# Redesigning a minibinder against an Erysipelotrichaceae methyltransferase

The target was a methyltransferase from an Erysipelotrichaceae bacterium.

Target sequence: MSYDYLPNTNIKLKQLDDMFKMNTDTHLLGNYIDIRPNDVILDIGTNNGALLLYASRHKYKKLIGVDINKKALQCAKENFKLNNIDVEIYNIKVQDLKIDNVDVIICNPPYFTNEKFINKKDEILNARHDIELSLNDLFKSYRSLLKDSGRIYMIYRASKILDIFKYSELHKIKIRKMKFVYDARKDNAISVLLELGKGINTNVIIEKALVINNEEN

Starting minibinder: SVEERIDKKVDELIKLLLALFEEADNTIDIDIVDKAFDKVLKKTGKIAAEAEEKLEDDDLREDVLGFLQFIQQVGKYTVLTAEEKAAAAAAAAS

This is the structural model for those sequences.
């Protein structure tokens, strides 16, 4: 058995897939979340459990993971055992999850922007409908699962912020805070960290930007 | 070029995904569907490793990795839907 450590932690982790972007976004989101002692936390698409491991550094009431990937969840169970934490795991579509009173939802959804890949995606979806967790479906799940006083932490591609706004309006999920992430080697923000909750959009706190790959820091 | 080779491998991956769809449609034997999904997973891992090692364009590399995640999710949904059909068939037979 081989394992890695989550950056700047003593948390051990075994990985089935090692995609560089997923690890970076996981680290960014994992350090962004703010957990309180009585929180019930749900990680949507928990995969190998890394975000719940980040959450476990805080005091909490309960950790819950949902993912459709049975093999990833087997890896997650090993990671939870390695770190001596108890996590309630569901191997179902999040759309089918029947729980309530979730204080915190965490989600790192996949994204891509290249037109070639968007076209390939459209061909696949034409061949088989209703086989993805769309952003619309995700926001529906936020609405149904989250406690009225609860909050959501997610990361997304910065250039797609208008899609986030669209579905936040449609499902009455308020964007409370935004923290843009810049790569020092690039001119434009690459990702955005979000805190959301139930409600209607009003003022948004735009937090101090985070810069990565800054050699002078 | 590395970009053309990765694009060709992505097209091969899509063929594996379509084969998974066909298996899920034609059987309720979940082991067969799982084996078809394992081929998709193995191919995604190989493409991801090559993209991380050899693609110099960060934006393209990120988009390849994001697309691979999409493929994995679609495959996972397909397997779960096939499991639901198998469970429904078993319940109807009882």
């Amino acid at each position: 058995m081989s394992y890695d450590y989550l950056p700047n932690t003593n948390i051990k982790l075994k990985q089935l897939d090692d995609m560089f972007k997923m690890n970076t976004d996981t680290h960014l989101l994992g350090n962004y979340i703010d957990i309180r002692p009585n929180d019930v936390i749900l990680d949507i698409g928990t995969n190998n459990g890394a975000l719940l491991l980040y959450a476990s550094r805080h005091k909490y009431k309960k950790l819950i993971g949902v993912d459709i990937n049975k093999k990833a969840l087997q890896c997650a169970k090993e990671n939870f055992k390695l770190n001596n934490i108890d996590v309630e795991i569901y191997n179902i579509k999040v759309q089918d999850l029947k729980i309530d009173n979730v204080d915190v939802i965490i989600c790192n959804p996949p994204y891509f922007t290249n037109e070639k890949f968007i076209n390939k995606k459209d061909e696949i979806l034409n061949a088989r409908h209703d086989i993805e967790l769309s952003l619309n479906d995700l926001f529906k799940s936020y609405r149904s699962l989250l406690k009225d006083s609860g909050r959501i932490y997610m990361i997304y591609r910065a250039s797609k912020i208008l899609d986030i706004f669209k579905y936040s309006e449609l499902h009455k999920i308020k964007i409370r805070k935004m923290k843009f992430v810049y790569d020092a080697r690039k001119d434009n923000a690459i990702s955005v960290l979000l805190e959301l909750g139930k409600g209607i959009n009003t003022n948004v706190i735009i937090e101090k930007a985070l810069v990565i790959n800054n050699e002078e820091n | 070029s590395v970009e053309e080779r990765i694009d060709k491998k992505v097209d091969e991956l899509i063929k594996l995904l379509l084969a998974l769809f066909e298996e899920a449609d034609n059987t309720i034997d979940i082991d067969i569907v799982d084996k078809a999904f394992d081929k998709v997973l193995k191919k995604t891992g190989k493409i991801a490793a090559e993209a991380e090692e050899k693609l110099e364009d960060d934006d393209l590399r990120e988009d390849v990795l994001g697309f691979l995640q999409f493929i994995q999710q679609v495959g996972k949904y397909t397997v779960l839907t096939a499991e639901e059909k198998a469970a429904a068939a078993a319940a109807a037979a009882s």

All structures and binding effects here were computed, and confirming them would take experiments.

## Round 1: E62R and F70W

The replacements E62R and F70W, both in binder helix 3, greatly improved predicted binding. Phe70 had lain against the target's Phe112, Lys121, Ile124, Leu125 and Glu132. Tryptophan kept most of that packing and formed a hydrogen bond to Glu132, which a phenyl ring cannot offer. Glu62 had only grazed target Arg157, while Arg62 sat near the like charges of Arg157 and Lys186. The indole seemed the likelier benefit, although neither change was tested alone. This design became the reference, the best so far and the basis for further changes.

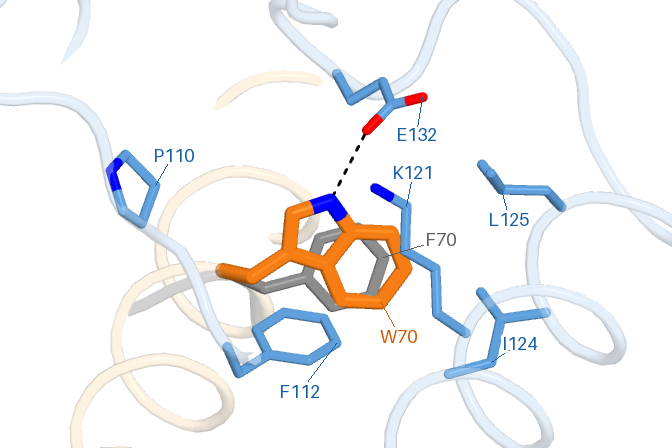
F70W beside target Phe112, Lys121, Ile124 and Glu132, with the old side chain gray, the new one orange and target residues blue. The close-ups each come from a single predicted structure, whose polar contacts are dashed; only those that persist from model to model count as bonds in the text.

## Round 2: Q72R and Y77A

Combining Q72R and Y77A in helix 3 ranked far worse, and the reference stood. Tyr77 had spread across target Ile68, Lys93, Gln95 and Ile131 through Leu133, hydrogen bonding to Gln95. Alanine reached only Ile131, and binder Gln73 lost its hold on Leu133. Arg72 retained the contact with target Phe20 and added a hydrogen bond to the Asp18 backbone, so the missing ring was the more obvious suspect.

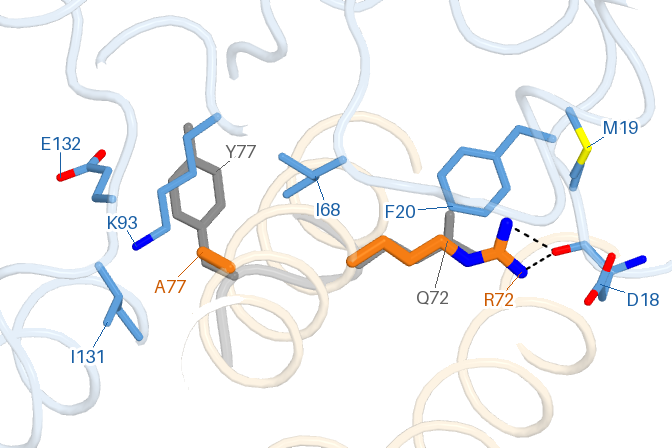
Y77A and Q72R with target Asp18, Phe20, Ile68, Lys93 and Ile131.

## Round 3: L41K

L41K, in helix 2, was predicted to be very damaging and was dropped. Leucine had scarcely brushed target Asp18, and lysine found no lasting partner. Yet the binder shifted, and its Ala48, Gln69 and Gln72 all left target Phe20. A charge here may have disturbed the packing of the binder's own helices.

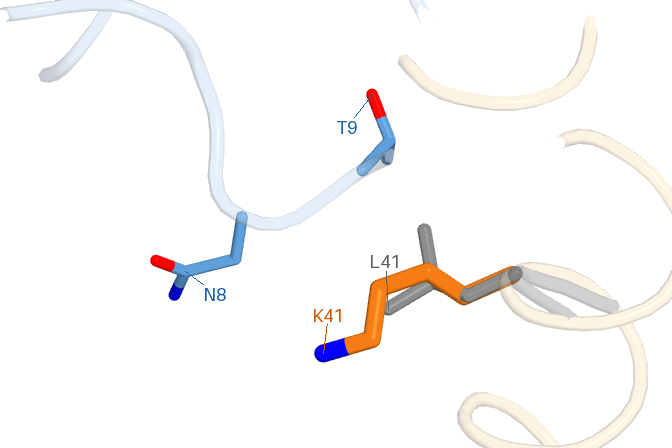
L41K near target Asn8 and Thr9, with the old binder superposed on the new pose.

## Round 4: Q72R and T81E

With Q72R and T81E in helix 3, predicted binding was essentially unchanged, and the reference was retained. Arg72 again added a bond to the target's Asp18 backbone while staying on Phe20. Binder position 81 exchanged a hydrogen bond to target Lys93 for a salt bridge to Arg128, but the new polar contacts brought no evident net gain.

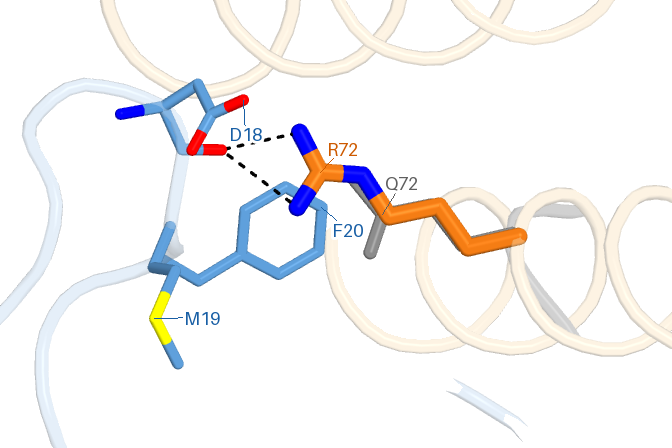
Q72R beside target Asp18, Met19 and Phe20.

## Round 5: R62E and Y77E

The helix 3 pair R62E and Y77E ranked far worse and was discarded. The binder could not be placed reliably, so there were no new contacts to read. R62E merely restored the starting residue, whereas Y77E put a carboxylate where a ring had covered target Ile68, Ile131 and the acidic Glu132, a plausible but unproven cause.

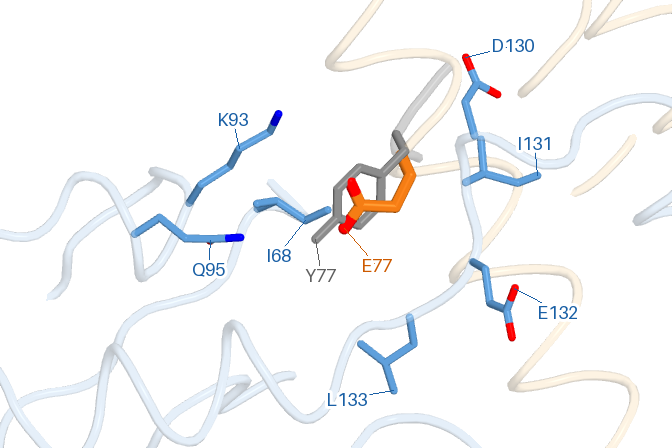
Y77E with target Ile68, Lys93, Gln95, Ile131 and Glu132.

## Round 6: Y77A

On its own, Y77A reduced predicted binding and was not kept. The broad tyrosine footprint again shrank to target Ile131, and binder Gln73 lost its packing and backbone hydrogen bond with Leu133. New contacts from binder Gln69 and Gln73 to target Pro110 apparently could not compensate.

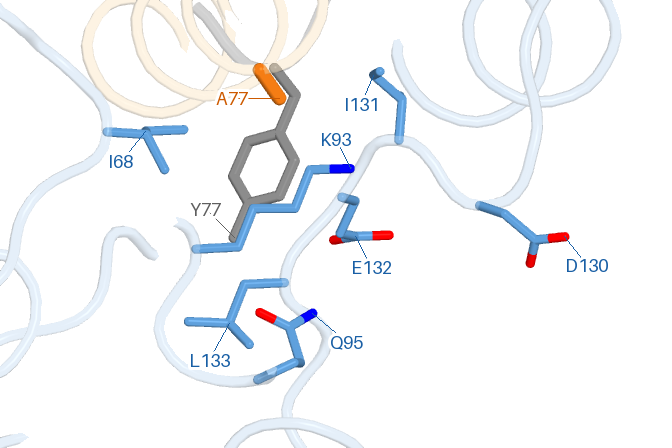
Y77A among target Ile68, Gln95, Ile131 and Leu133.

## Round 7: V74R and L80D

Predicted binding fell sharply with V74R and L80D in helix 3, and neither was adopted. Arg74 still touched target Ile131, as valine had, but Asp80 gave up leucine's packing against Ile68 and Lys93. Farther along the helix, binder Asp63 lost contacts with target Phe112 and Thr113. Charges probably suited these nonpolar contacts poorly, though the blame could not be divided.

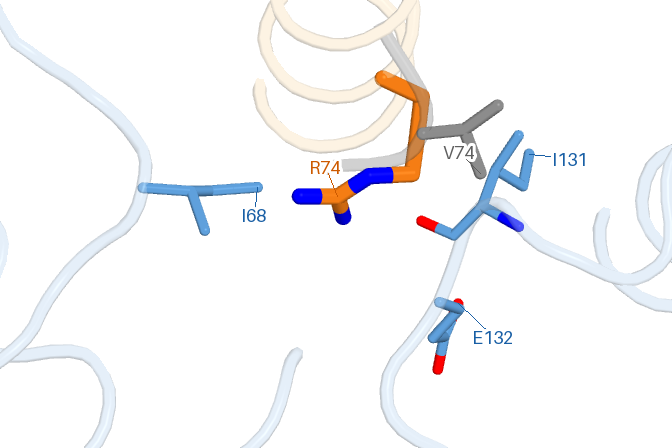
V74R near target Ile68, Ile131 and Glu132.

## Round 8: Q72R and K76A

Together, Q72R and K76A in helix 3 ranked better and gave the new reference. Where Gln72 had rested on target Phe20, arginine lay against Met19 and formed a salt bridge with Asp17. Ala76 preserved lysine's contacts with target Ile68 and Asn69, suggesting that the long, charged chain was dispensable. Binder Trp70 also gained target Pro110, Leu80 gained Ile92, and Asp38 paired with Lys71. Earlier pairs containing Q72R had not helped, which hinted at K76A or the combination without settling the matter.

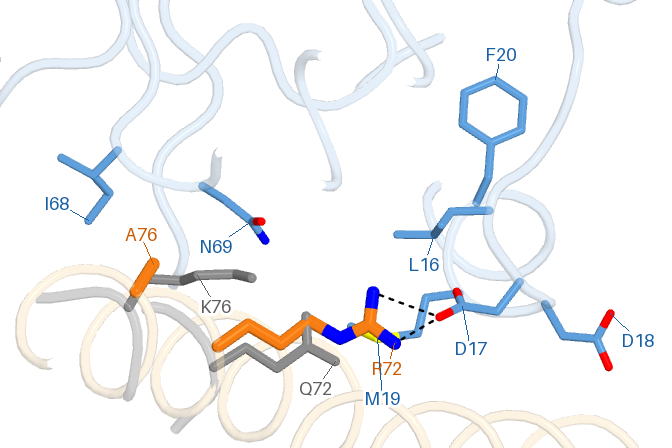
K76A and Q72R with target Asp17, Met19, Phe20, Ile68 and Asn69.

## Round 9: Y77A

Repeated on the new reference, Y77A was predicted to be tolerated, with no gain, so tyrosine stayed. Alanine once more held only target Ile131, losing the Gln95 hydrogen bond, while binder Phe21 gained a backbone hydrogen bond with target Arg128. Unlike in round 6, no bond between binder Gln73 and target Leu133 was lost, which might explain why the ring's value depended on the surrounding design.

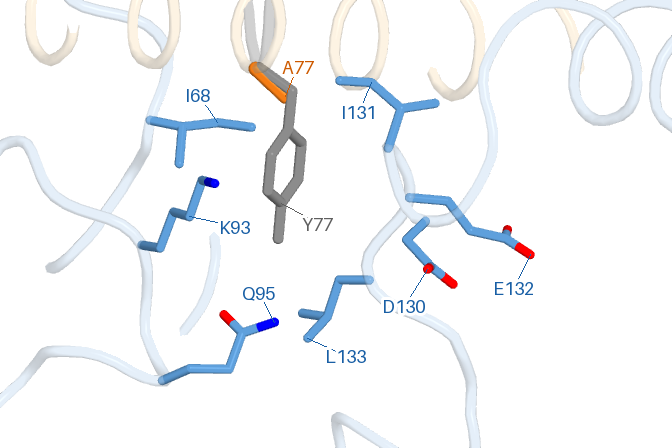
Y77A beside target Ile68, Lys93, Gln95 and Ile131.

## Round 10: V64T

V64T, in helix 3, improved predicted binding and was carried into the reference. Threonine, similar to valine in shape but bearing a hydroxyl, lay against the same target residue, Phe117. Binder Gln73 picked up target Pro110, while binder Trp70 and Tyr77 lost their hydrogen bonds to Glu132 and Gln95. These contacts did not explain the gain.

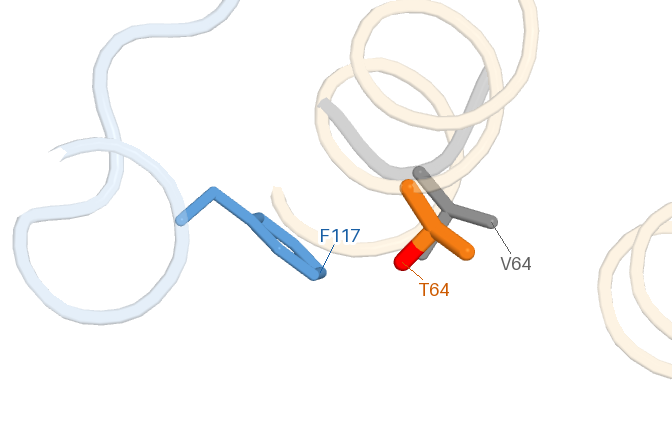
V64T against target Phe117.

## Round 11: V10L and F21H

In helix 1, V10L with F21H ranked worse, leaving the reference in place. Leu10 kept target Phe117 but lost Lys120, and His21 kept Arg128 but lost both the backbone hydrogen bond there and the packing on Ile124. Binder Thr64 also left target Phe117. Either the longer leucine or the more polar ring could have spoiled the fit against this helical stretch of the target.

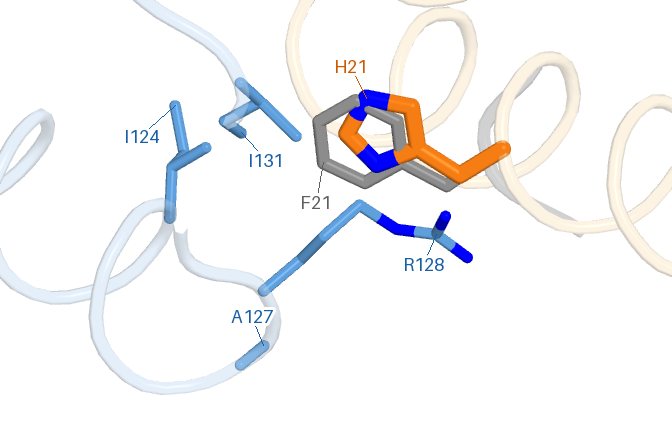
F21H near target Ile124, Ala127, Arg128 and Ile131.

## Round 12: F21W and F67L

F21W in helix 1 and F67L in helix 3 were jointly predicted to be damaging and were set aside. Trp21 added target Ile131 to its packing but lost the backbone hydrogen bond with Arg128. Phe67 had spanned target Phe112, Phe117, Lys120 and Lys121, whereas leucine reached only the phenylalanines. Uncovering the lysines' aliphatic stems may have contributed.

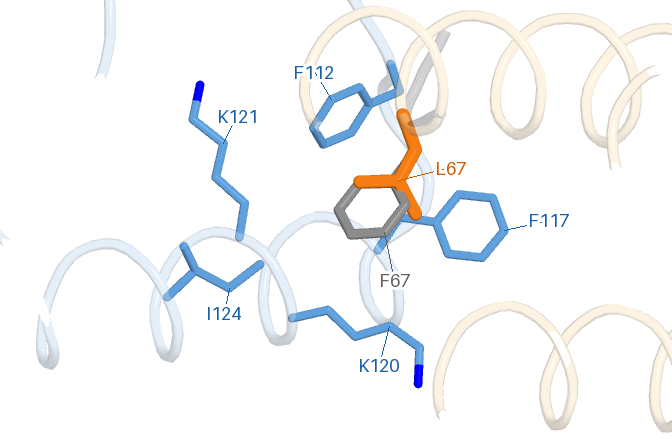
F67L among target Phe112, Phe117, Lys120 and Lys121.

## Round 13: T81E

T81E alone left predicted binding about the same and was not carried forward. The helix 3 threonine's hydrogen bond to target Lys93 became a salt bridge with some packing. The carboxylate also approached target Asp130, however, and that repulsion perhaps cancelled the benefit.

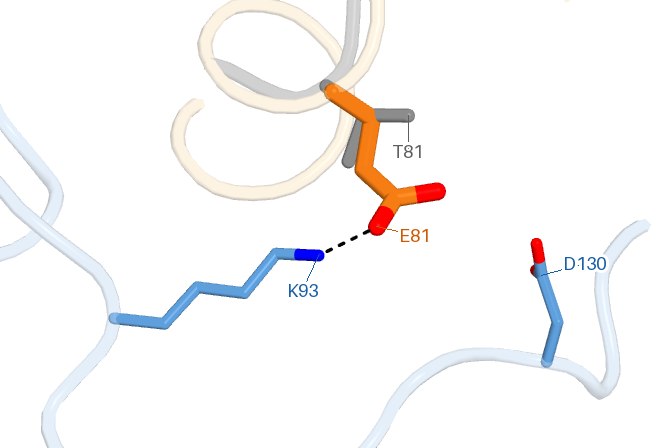
T81E with target Lys93 and Asp130.

## Round 14: R62W and F67W

Placing R62W and F67W in helix 3 reduced predicted binding, so the reference held. Trp62 removed the like-charge pairing with target Arg157 and Lys186, kept Ile190 and added target Thr24 and Asp25. Trp67 traded target Lys121 for Ile124. The contacts looked reasonable and offered no clear reason for the decline.

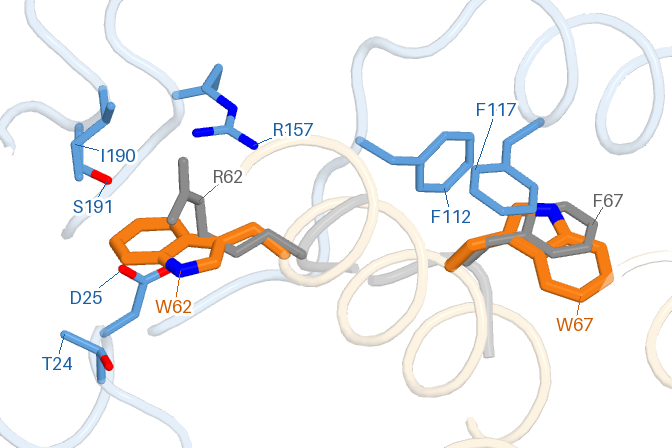
F67W and R62W with target Thr24, Asp25, Phe112, Phe117 and Ile190.

## Round 15: F67H

The single helix 3 replacement F67H ranked far worse and was rejected. Histidine still met target Phe112, Phe117 and Lys120 but missed Lys121, and binder Asp58 lost its salt bridge to target Arg185. A smaller, polar ring was probably a poor match for this hydrophobic patch. The paired leucine and tryptophan results were also consistent with a preference for phenylalanine.

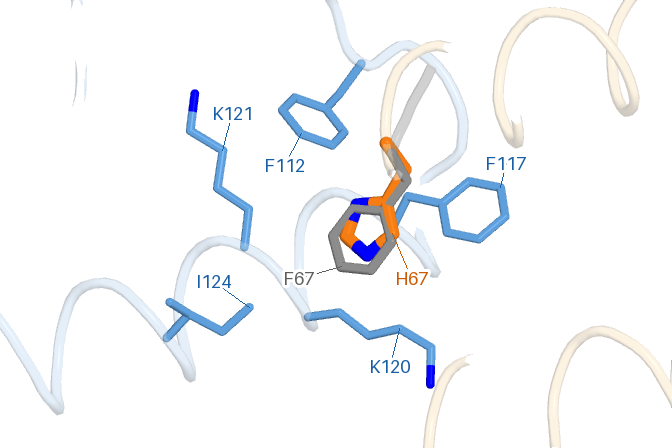
F67H beside target Phe112, Phe117, Lys120 and Lys121.

## Round 16: A48P and V74Y

A48P in helix 2 with V74Y in helix 3 was predicted to be severely damaging, and neither was kept. Ala48 had touched target Phe20 and Val74 target Ile131, but the variant gave no trustworthy complex. Proline could have disrupted its helix, or tyrosine could have crowded a space that fitted valine.

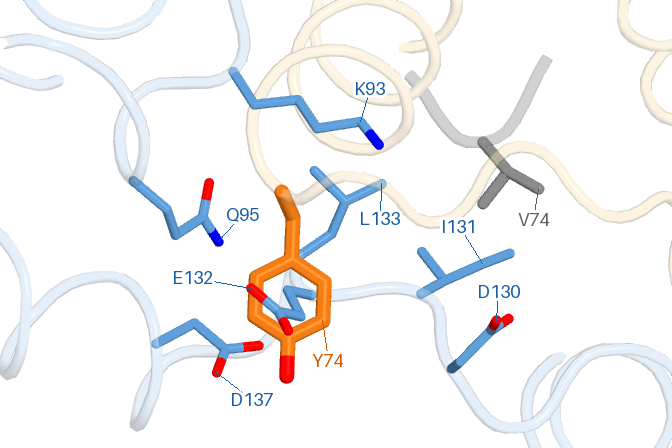
V74Y near target Lys93, Gln95, Ile131 and Glu132, with the variant superposed on the earlier design's pose.

## The resulting design

The best design came from round 10. It carried E62R, V64T, F70W, Q72R and K76A, ranked far better than the start and had a confidently predicted interface.

Final sequence: SVEERIDKKVDELIKLLLALFEEADNTIDIDIVDKAFDKVLKKTGKIAAEAEEKLEDDDLRRDTLGFLQWIRQVGAYTVLTAEEKAAAAAAAAS

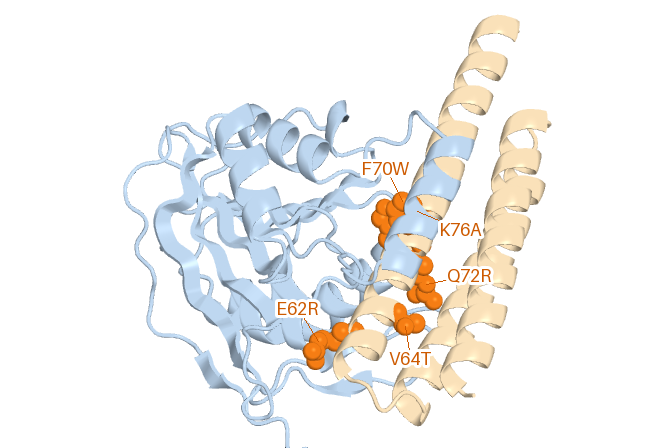
The whole final complex, with the target pale blue, the binder pale orange and side chains that differ from the start as orange spheres.

## What the target wants from a binder

The predictions favored an aromatic center on helix 3, with Phe67 and Trp70 covering target Phe112, Phe117, Lys121 and Ile124, and threonine over valine at neighboring position 64. Nonpolar Val10 and Phe21 extended that surface from helix 1, while Val74 and Leu80 met target Ile131 and Ile68. Binder Tyr77 bridged those isoleucines, although alanine was tolerated in one background. Arginine at binder position 72, by the target's Asp18 to Phe20 loop, was favored together with a small side chain at 76. Binder Asp63, never varied, supplied polar links to target Thr113, Asn114 and Arg157.

The predictions most directly disfavored histidine at binder position 67 and lysine at 41, even though the latter hardly met the target. Paired replacements also cautioned against charges at 74 and 80, glutamate at 77, extra bulk at 67 or 74, and proline within helix 2. Overall, they favored preserving well-fitted hydrophobic packing, and an added salt bridge or hydrogen bond did not reliably improve predicted binding.